User: One arginine stands out on the strand this antibody Fv faces, with a cluster of aspartates close by. The target is the cellobiose-specific IIB component of a PTS system, from Entomoplasmatales.
Target sequence: MKKILLCCSAGFSTSVLVEKMYNWFDDNDIDVRLEAVPLAQVKSIVTEWDMVLIAPQMAYAINEIKALTDKPVAAIPAAIYQNGSGKEVAELAMSLYK
Starting Fv, HC and then LC: VH: EVQLEQSGAELMKPGASVKISCKATGYNFTYGSIEWIKQRPGHSLEWIGEIYPEDGETYYNEKVKGKVTFTADASSNTAYMQLSSLTSEDSAVYYCARWYLSNHYWGQGTTLTVSS VL: DIELTQSPATLSVTPGDSVSLSCRASQSVFINFHWYQQKSHESPRLLIKYAILRASGIPSRFSGSGSGTDFTLSINSVETEDFGVYFCQQHYNFTGTFGGGTKLDIK

Predicted complex (target, then binder):
Amino acid sequence: MKKILLCCSAGFSTSVLVEKMYNWFDDNDIDVRLEAVPLAQVKSIVTEWDMVLIAPQMAYAINEIKALTDKPVAAIPAAIYQNGSGKEVAELAMSLYK
Amino acid sequence: EVQLEQSGAELMKPGASVKISCKATGYNFTYGSIEWIKQRPGHSLEWIGEIYPEDGETYYNEKVKGKVTFTADASSNTAYMQLSSLTSEDSAVYYCARWYLSNHYWGQGTTLTVSS
Amino acid sequence: DIELTQSPATLSVTPGDSVSLSCRASQSVFINFHWYQQKSHESPRLLIKYAILRASGIPSRFSGSGSGTDFTLSINSVETEDFGVYFCQQHYNFTGTFGGGTKLDIK
């Protein structure tokens, strides 16, 4: 089971994105656990997670987050994040697994 | 259609142990987790914890440490919860549940009665 | 340990009234928050997921709001089938907690 942490700041749009990503994963038979958190909470929980995706508005924090884990950490490109595409963000997550 | 079918009601004496089963159909049992929830009569729902059947990883509520053990058998698509050293405080309905396709599915509940 | 405090414990209303149920978390759970309905002798049913999204098949008279620590379930024009107990839940970073419940009774 893949454990994906999403670092975001906006509650309403994040709820919608998380649901769209879950729907895409379920449609493609990919077993995931996906949770969204603000930056302030990442440090206390990141060790339980296999990957961190960072909303483009939070990209300034990427090096701080990379210092907290040896797992993949990536900023979501603004182009796919602005579209609100659960598919494209979920595909980014899958591309980071080896 | 996702279904979680639980084992039948149990009547037990204090100090005994019991094992409640939750058989899953309608999805790949090794995906996601099975949660366990307790509800005493007239009380709220109490999250007990969860098991990930793929690798057997478990997470327990701190309040149930040493009381509860989760297991899963992928060959029978069945999750189990064992309660040990039963007391009257363990008398409750116990639910298994899981998230699938953005919904939260619940078993029908198993009533446990612990009395002398 | 995250505690959820629901208020009020009981609401007595007539069908057609509008109500709001409150749930407060002892620390932020961001959007990792859900609402359930449980009718007598039934398993709980998911109403609202991720604080604001209606689950499949849930009537539009149900709505959720809030993020962080303060959450509200609103029922606009209560129907007779809505009476029962409502629970909030957090499920955050492999921990889970339910609130104490709010009983919605007919007046």
């Amino acid at each position: 089971m893949k454990k994906i942490l999403l670092c975001c700041s906006a509650g309403f749009s994040t709820s919608v994105l998380v649901e769209k990503m879950y729907n895409w994963f379920d449609d493609n038979d990919i077993d995931v656990r996906l949770e969204a958190v603000p930056l302030a909470q990442v440090k206390s929980i990141v060790t339980e997670w296999d990957m961190v995706l960072i909303a483009p508005q939070m990209a300034y924090a990427i090096n701080e987050i990379k210092a907290l884990t040896d797992k993949p950490v990536a900023a979501i490109p603004a182009a796919i994040y602005q579209n609100g595409s659960g598919k494209e963000v979920a595909e980014l997550a899958m591309s980071l697994y080896k | 259609e996702v279904q979680l079918e639980q084992s039948g009601a149990e009547l037990m004496k204090p100090g005994a142990s019991v094992k409640i089963s939750c058989k899953a159909t309608g999805y790949n049992f090794t995906y996601g987790s099975i949660e366990w929830i307790k509800q005493r009569p007239g009380h709220s729902l109490e999250w007990i914890g969860e098991i990930y059947p793929e690798d057997g990883e478990t997470y327990y509520n701190e309040k149930v440490k040493g009381k509860v053990t989760f297991t899963a058998d992928a060959s029978s698509n069945t999750a189990y919860m064992q309660l040990s050293s039963l007391t009257s405080e363990d008398s409750a309905v116990y639910y298994c549940a899981r998230w699938y396709l953005s919904n939260h599915y619940w078993g029908q509940g198993t009533t446990l009665t612990v009395s002398s | 340990d995250i505690e959820l405090t629901q208020s009020p414990a009981t609401l007595s209303v007539t069908p057609g009234d509008s109500v709001s149920l409150s749930c407060r978390a002892s620390q932020s759970v961001f959007i990792n928050f859900h609402w359930y309905q449980q009718k007598s002798h039934e398993s709980p049913r998911l109403l609202i997921k991720y604080a604001i999204l209606r689950a499949s098949g849930i009537p539009s008279r149900f709505s959720g709001s809030g993020s962080g620590t303060d959450f509200t379930l609103s029922i606009n024009s209560v129907e007779t089938e809505d009476f029962g107990v409502y629970f909030c839940q957090q499920h955050y970073n492999f921990t889970g907690t339910f609130g104490g419940g709010t009983k919605l009774d007919i007046k």
What holds the starting design there?

Expert: The arginine is R33. HC E50 forms a salt bridge with it, and LC F94 packs on it. HC E57 pairs with K3, and LC K49 with E19. LC F30, I31, I52 and L53 cover a mostly nonpolar patch from A10 to V16, plus A36. Binder residues carry HC or LC; the others are the target's. Numbering runs sequentially along each chain. Every structure here, and every gain, loss or tie, is computed rather than measured.

User: The first candidate is HC Y31S/Y59V/L101F with LC L53G. HC Y31 packs on D29 and D31, HC Y59 H-bonds to K3, HC L101 lies on D26, and LC L53 packs on S15, V16 and E19. What happens?

Expert: It ranks far worse, and the starting design stays the working design. The model finds no dependable placement for this candidate, so there are no new contacts to read. Losing the LC L53 side chain may uncover nonpolar surface, but four edits move together and none can be singled out.

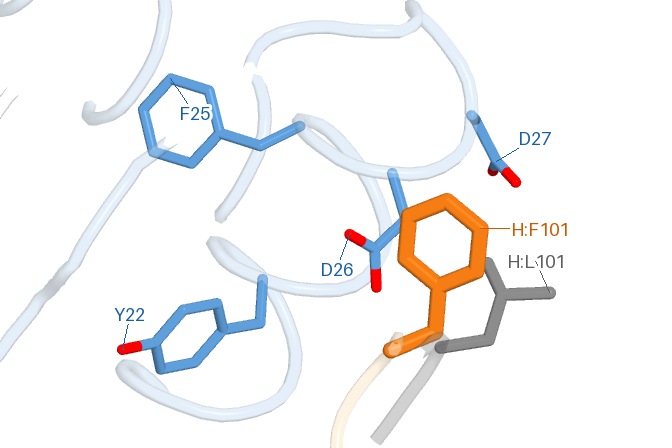
HC L101F laid onto the earlier design's pose, with the old side chain gray, the new one orange and target residues Y22, F25, D26 and D27 blue. Only one of the repeated predictions is pictured each time, with dashes for its possible hydrogen bonds; some don't hold up in repeat predictions, and the text doesn't count them.

User: Next, HC E54R/L101K. In CDR-H2, HC E54 H-bonds to the backbone of M1 but sits near D31, a like charge. In CDR-H3, HC L101 packs on D26 and its backbone H-bonds there.

Expert: This candidate ranks far better and becomes the working design. HC K101 keeps the backbone H-bond to D26 and adds a salt bridge with D27. HC R54 comes only loosely near D31, while the neighbouring HC D55 now H-bonds to the backbone of M1. The likely reason is charge: two positive side chains now face an acidic patch. The edits' shares can't be separated.

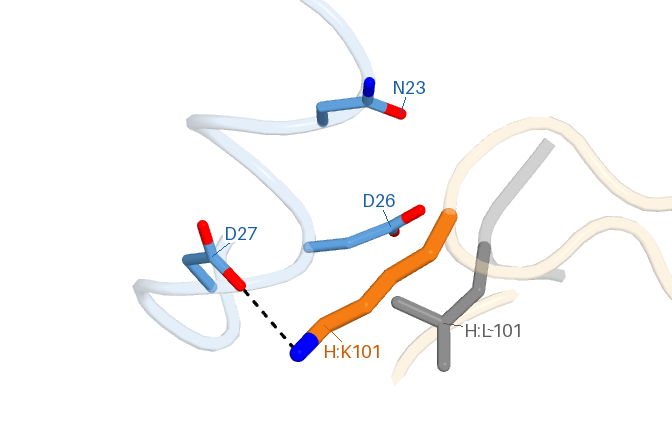
HC L101K beside target residues N23, D26 and D27.

User: From there, HC Y52F/D55E/S102F with LC N93Y. HC Y52 packs on M1, and HC D55 H-bonds to its backbone. HC S102 bonds to N23 and touches E19. LC N93 H-bonds to W49, packs on I45, and its backbone bonds to E35.

Expert: The modelled interaction gets far weaker, so the working design stands. HC F52 still packs on M1, but HC E55 loses the H-bond there. HC F102 swaps its bonds to N23 for packing on V18, E19 and Y22. LC Y93 gives up E35 and W49 for Q41. Lost polar contacts probably outweigh the added aromatic surface, though the group doesn't show which loss matters most.

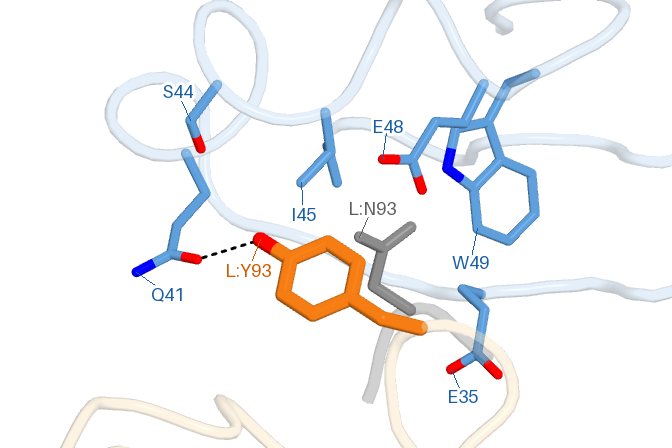
LC N93Y beside target residues E35, Q41, S44, I45, E48 and W49.

User: What about LC L53H/Y92D? LC L53 packs on F12, S15, V16 and E19; LC Y92 packs on V37 and I45 and H-bonds to Q41.

Expert: It is predicted to bind far worse, and the edits are dropped. Again the model gives no reliable placement. Both edits put polar groups where the old side chains had nonpolar neighbours, which is a plausible cause, but the two aren't tested apart.

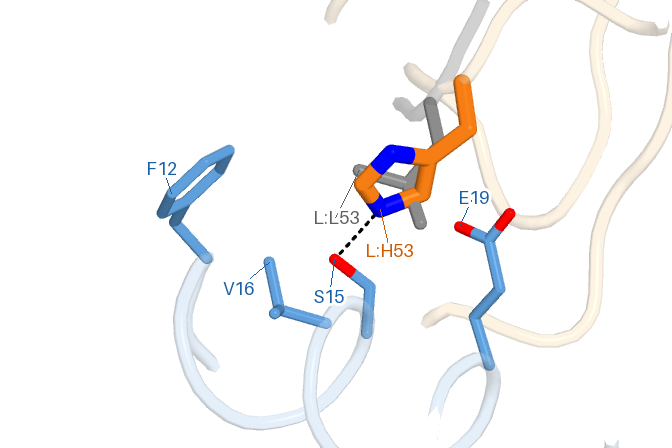
LC L53H beside target residues F12, S15, V16 and E19.

User: Now HC Y31S/Y59R. HC Y31 packs on D29 and D31. HC Y59 packs on M1 and H-bonds to K3.

Expert: The two rank about level, so the working design is unchanged. HC S31 H-bonds to D29, and HC R54 gains salt bridges with D29 and D31. Against that, HC R59 sits near K3, positive beside positive. The new attraction and the new repulsion may roughly cancel.

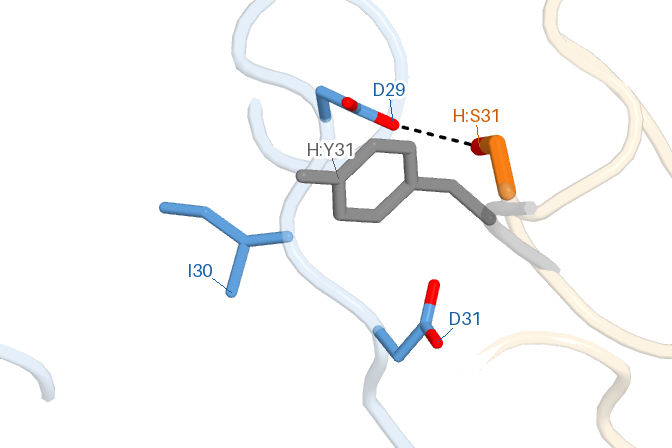
HC Y31S beside target residues D29, I30 and D31.

User: Try HC H104A with LC H91Y. HC H104 has no steady target contact; the backbone of LC H91 H-bonds to R33.

Expert: This one falls far behind the working design, which stays. HC A104 still has no steady contact. LC Y91 loses the bond to R33 and only skims R33 and E35, while HC K101 stops packing on D27. The bulkier tyrosine may disturb this spot, but the pair isn't split.

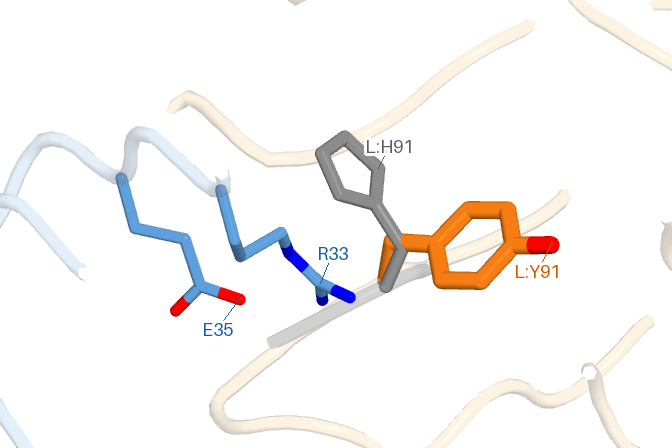
LC H91Y beside target residues R33 and E35.

User: Then HC Y31R/Y100N with LC S28K/I31P. HC Y31 packs on D29 and D31, HC Y100 on D26. LC S28 bonds to Q41, and LC I31 packs on A10, T14, S15 and A36.

Expert: It ranks worse and isn't carried forward. HC R31 does gain salt bridges with D26 and D31, but HC N100 hardly reaches D26. LC K28 keeps its backbone bond to Q41, and LC P31 trades A10 for V18. The contacts don't settle the cause; proline's rigidity in CDR-L1 is one possibility.

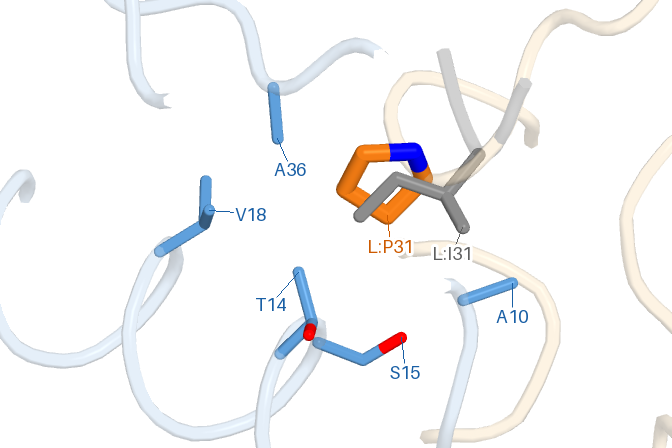
LC I31P beside target residues A10, T14, S15, V18 and A36.

User: And HC G32I/Y59T/S102Y with LC Y50K? The backbone of HC G32 bonds to D31. HC Y59 touches M1 and K3, and HC S102 touches E19 and N23. LC Y50 packs on S15, V18, E19 and Y22, with a backbone bond to S15.

Expert: The prediction is far worse, and the working design holds. HC I32 loses the bond to D31, HC T59 has no steady contact, and HC Y102 keeps only E19. LC K50 retains just its backbone bond to S15. Lost aromatic packing at LC 50 probably contributes, alongside the other losses.

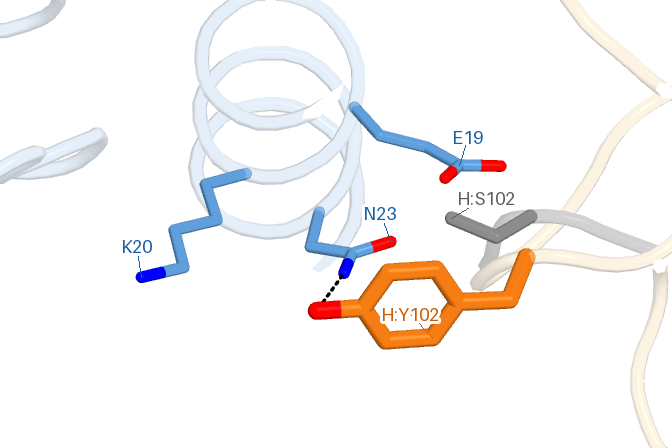
HC S102Y beside target residues E19, K20 and N23.

User: Next, HC Y31H/Y52W with LC I52V/Y92T. HC Y31 packs on D29 and D31, HC Y52 on M1, and LC I52 on F12 and S15. LC Y92 packs on V37 and I45 and H-bonds to Q41.

Expert: This candidate ranks better and is the new working design. HC H31 H-bonds to D26 and D31, and HC W52 spreads over M1, D31 and V32. HC R54 now forms a salt bridge with D31. LC V52 keeps only F12, and LC T92 makes little contact, so the gain comes despite losses on the LC side. Tryptophan's larger aromatic surface may help, but it arrives with three other edits.

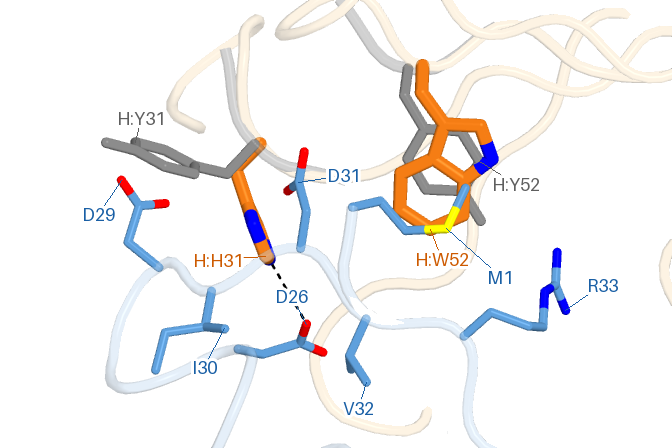
HC Y31H and HC Y52W beside target residues M1, D26, D29, I30, D31, V32 and R33.

User: On that design, HC S102G with LC F30M/I31V/L53M. HC S102 bonds to E19 and N23. LC F30 covers C8 to A10 and A36 to P38, LC I31 packs on A10, T14, S15 and A36, and LC L53 on F12, S15, V16 and E19.

Expert: There is no clear difference, so the working design stays. HC G102 keeps only its backbone bond to N23. LC M30 matches the old contacts, LC V31 keeps T14 and S15, and LC M53 loses only F12. The LC edits all swap one nonpolar side chain for another, which may be why little changes.

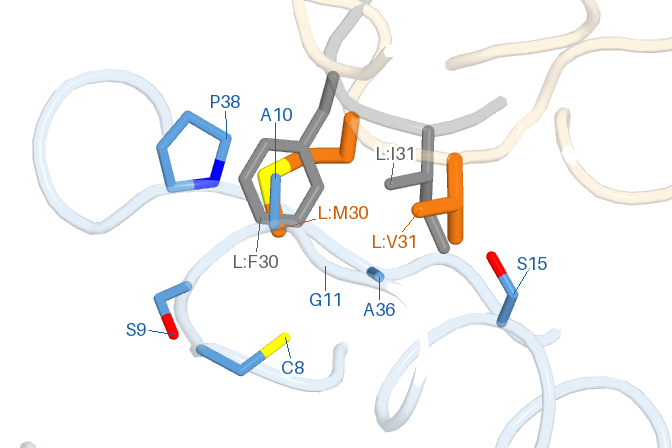
LC F30M and LC I31V beside target residues C8, S9, A10, G11, S15, A36 and P38.

User: HC W52Y/K101N with LC V52I/T92F comes next. HC W52 packs on M1, D31 and V32. HC K101 packs on D26 and D27 and forms a salt bridge with D27. LC V52 packs on F12, and LC T92 barely meets E35.

Expert: The modelled interaction weakens, and these edits are left out. HC Y52 keeps only M1, and HC N101 only its backbone bond to D26. LC I52 adds S15, and LC F92 packs on V37 and Q41. Removing the positive charge near D27 is a likely cost, though not an isolated one.

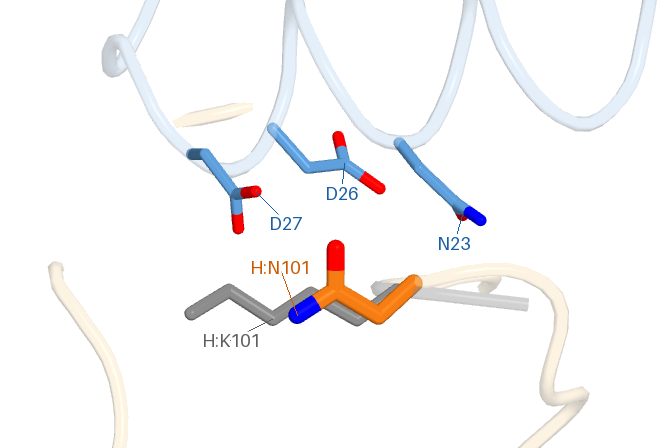
HC K101N beside target residues N23, D26 and D27.

User: How about HC T30L/S102M with LC F33L/G96S? HC S102 bonds to E19 and N23. HC T30 just grazes D31, and the two LC residues have no steady contact.

Expert: It ranks better and replaces the working design. HC M102 gives up the H-bonds and packs on E19 and Y22, while HC K101 now also packs on N23. The other three edits make no notable contact of their own. A flexible, nonpolar methionine may suit the ring of Y22, but the credit can't be assigned.

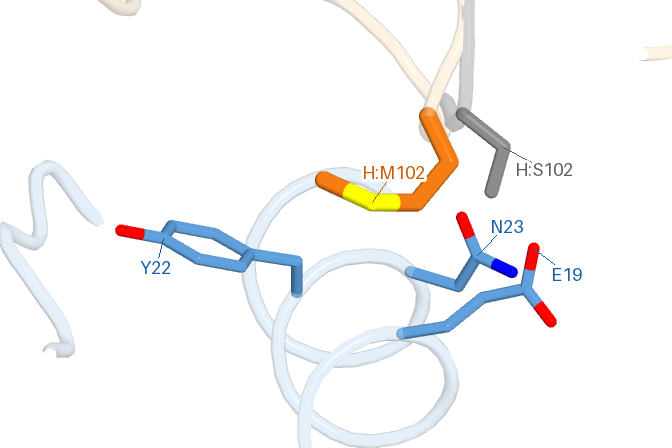
HC S102M beside target residues E19, Y22 and N23.

User: Then HC W52V with LC I31W. HC W52 packs on M1 and D31; LC I31 packs on A10, T14, S15 and A36.

Expert: That is predicted to bind far worse, so neither edit is kept. HC V52 holds only M1, and HC H31 loses its H-bonds to D26 and D31. LC W31 keeps its old contacts and adds V18, so its own contacts show no loss. Valine's smaller surface at HC 52 may be part of the cause; the effect of the bulky LC W31 remains unclear.

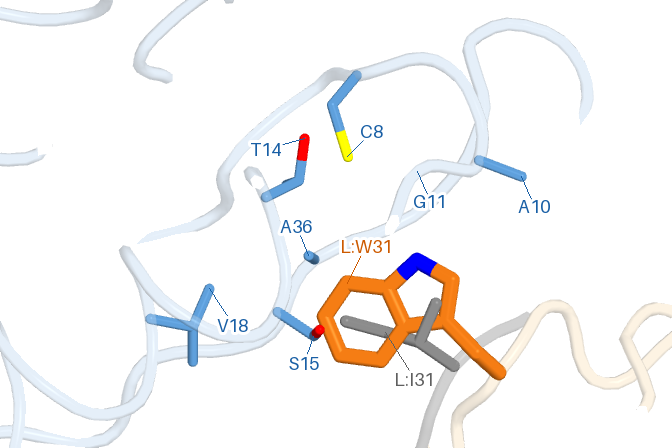
LC I31W beside target residues C8, A10, G11, T14, S15, V18 and A36.

User: Next, HC D55Y with LC K49R/Y50H/V52R. HC D55 H-bonds to the backbone of M1, and LC K49 pairs with E19. LC Y50 packs on S15 and V18, and LC V52 on F12.

Expert: This candidate ranks worse, and the working design remains. Yet contacts increase: HC Y55 reaches M1 and D31, LC R49 keeps the salt bridge, LC H50 adds E19, and LC R52 touches G11, F12 and S15. Elsewhere, HC R54 loses its H-bond to the backbone of D29. The cost may lie in placing a charged arginine against F12, but the contacts don't prove it.

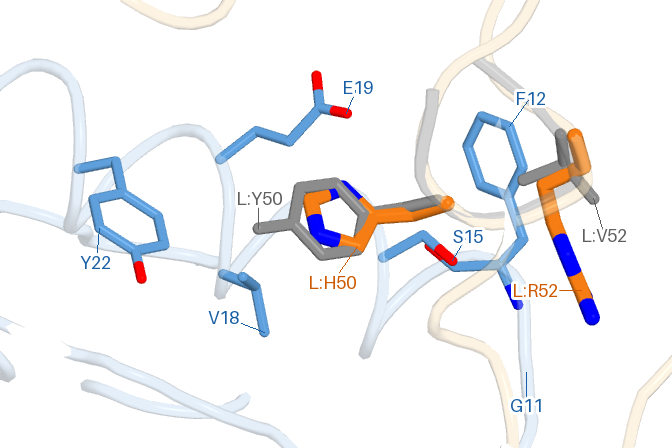
LC Y50H and LC V52R beside target residues G11, F12, S15, V18, E19 and Y22.

User: What does HC Y100L/H104I do? HC Y100 packs on D26, and HC H104 has no steady contact.

Expert: Nothing decisive: it ranks about even, and the working design stays. HC L100 still packs on D26, and HC I104 remains without steady contact. That preserved packing may explain the tie.

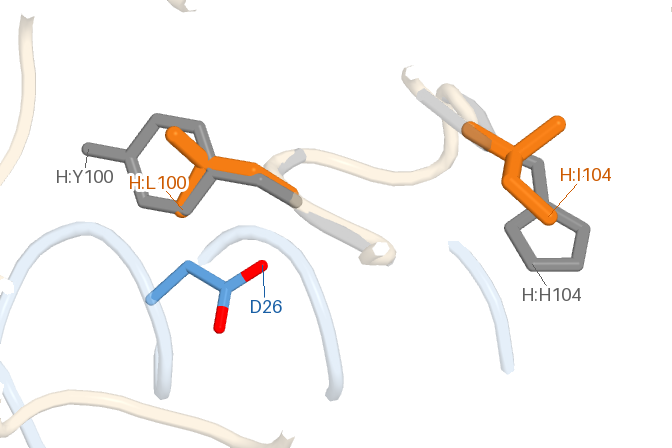
HC Y100L and HC H104I beside target residue D26.

User: And HC G32S/R54F/Y100L with LC I31E? The backbone of HC G32 bonds to D31. HC R54 forms a salt bridge with D31 and H-bonds to the backbone of D29. HC Y100 packs on D26, and LC I31 on A10, T14, S15 and A36.

Expert: It ranks worse and is not adopted. HC S32 keeps the backbone bond and HC L100 the packing, but HC F54 loses both of the arginine's bonds. LC E31 H-bonds to S13, T14 and S15 in place of its nonpolar packing. Losing the positive charge near D31 is a reasonable suspect, with LC E31 another.

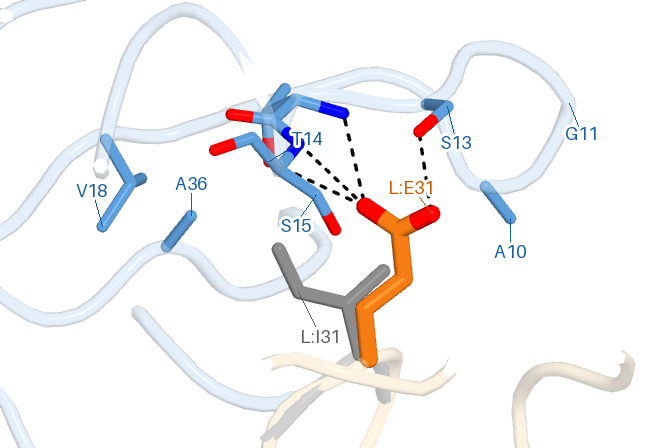
LC I31E beside target residues A10, G11, S13, T14, S15, V18 and A36.

User: Which design is best overall, and what does this target want from a binder?

Expert: The best is the working design that took in HC T30L/S102M and LC F33L/G96S, on top of the two earlier gains. It ranks far better than the start.
Best design, HC and then LC: VH: EVQLEQSGAELMKPGASVKISCKATGYNFLHGSIEWIKQRPGHSLEWIGEIWPRDGETYYNEKVKGKVTFTADASSNTAYMQLSSLTSEDSAVYYCARWYKMNHYWGQGTTLTVSS VL: DIELTQSPATLSVTPGDSVSLSCRASQSVFINLHWYQQKSHESPRLLIKYAVLRASGIPSRFSGSGSGTDFTLSINSVETEDFGVYFCQQHTNFTSTFGGGTKLDIK

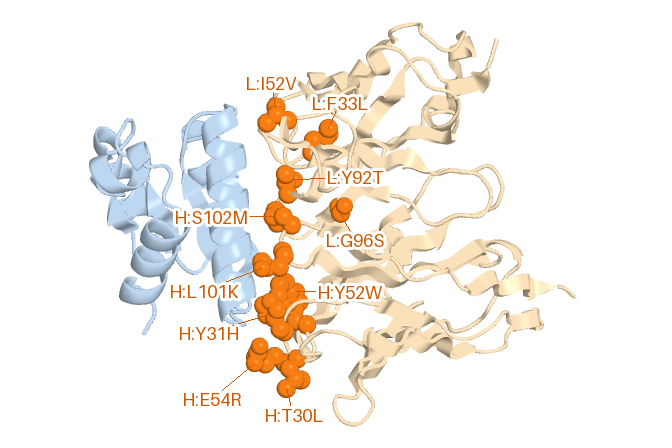
The whole final complex, with the target pale blue, the binder pale orange and the side chains that differ from the start as orange spheres.

The predictions favor positive charge facing the aspartates from D26 to D31: arginine at HC 54 and lysine at HC 101. They arrive together in a large gain, and groups that remove either one rank worse. Charge alone isn't enough, since HC Y31R sits in a losing group, while histidine there belongs to a better one.

At HC 52, tryptophan over M1 and D31 looks best, though it is never tested alone. HC 102 seems to suit methionine and tolerates glycine; phenylalanine and tyrosine both appear in far worse groups.

On the LC side, positions 30, 31 and 53 want nonpolar side chains against the patch from C8 to V16 and A36. Methionine or valine can stand in, but proline, tryptophan and glutamate at LC 31, and glycine and histidine at LC 53, all come with losses. Tyrosine at LC 50 and a small nonpolar residue at LC 52 look safer than charged ones. At LC 92, threonine fares better than aspartate or phenylalanine, always in mixed groups.

HC D55, LC H91 and LC N93 are best left alone, because every group that changes them ranks worse. HC E50 near R33 and HC E57 near K3 are never varied; their opposite charges are a sensible reason to keep them.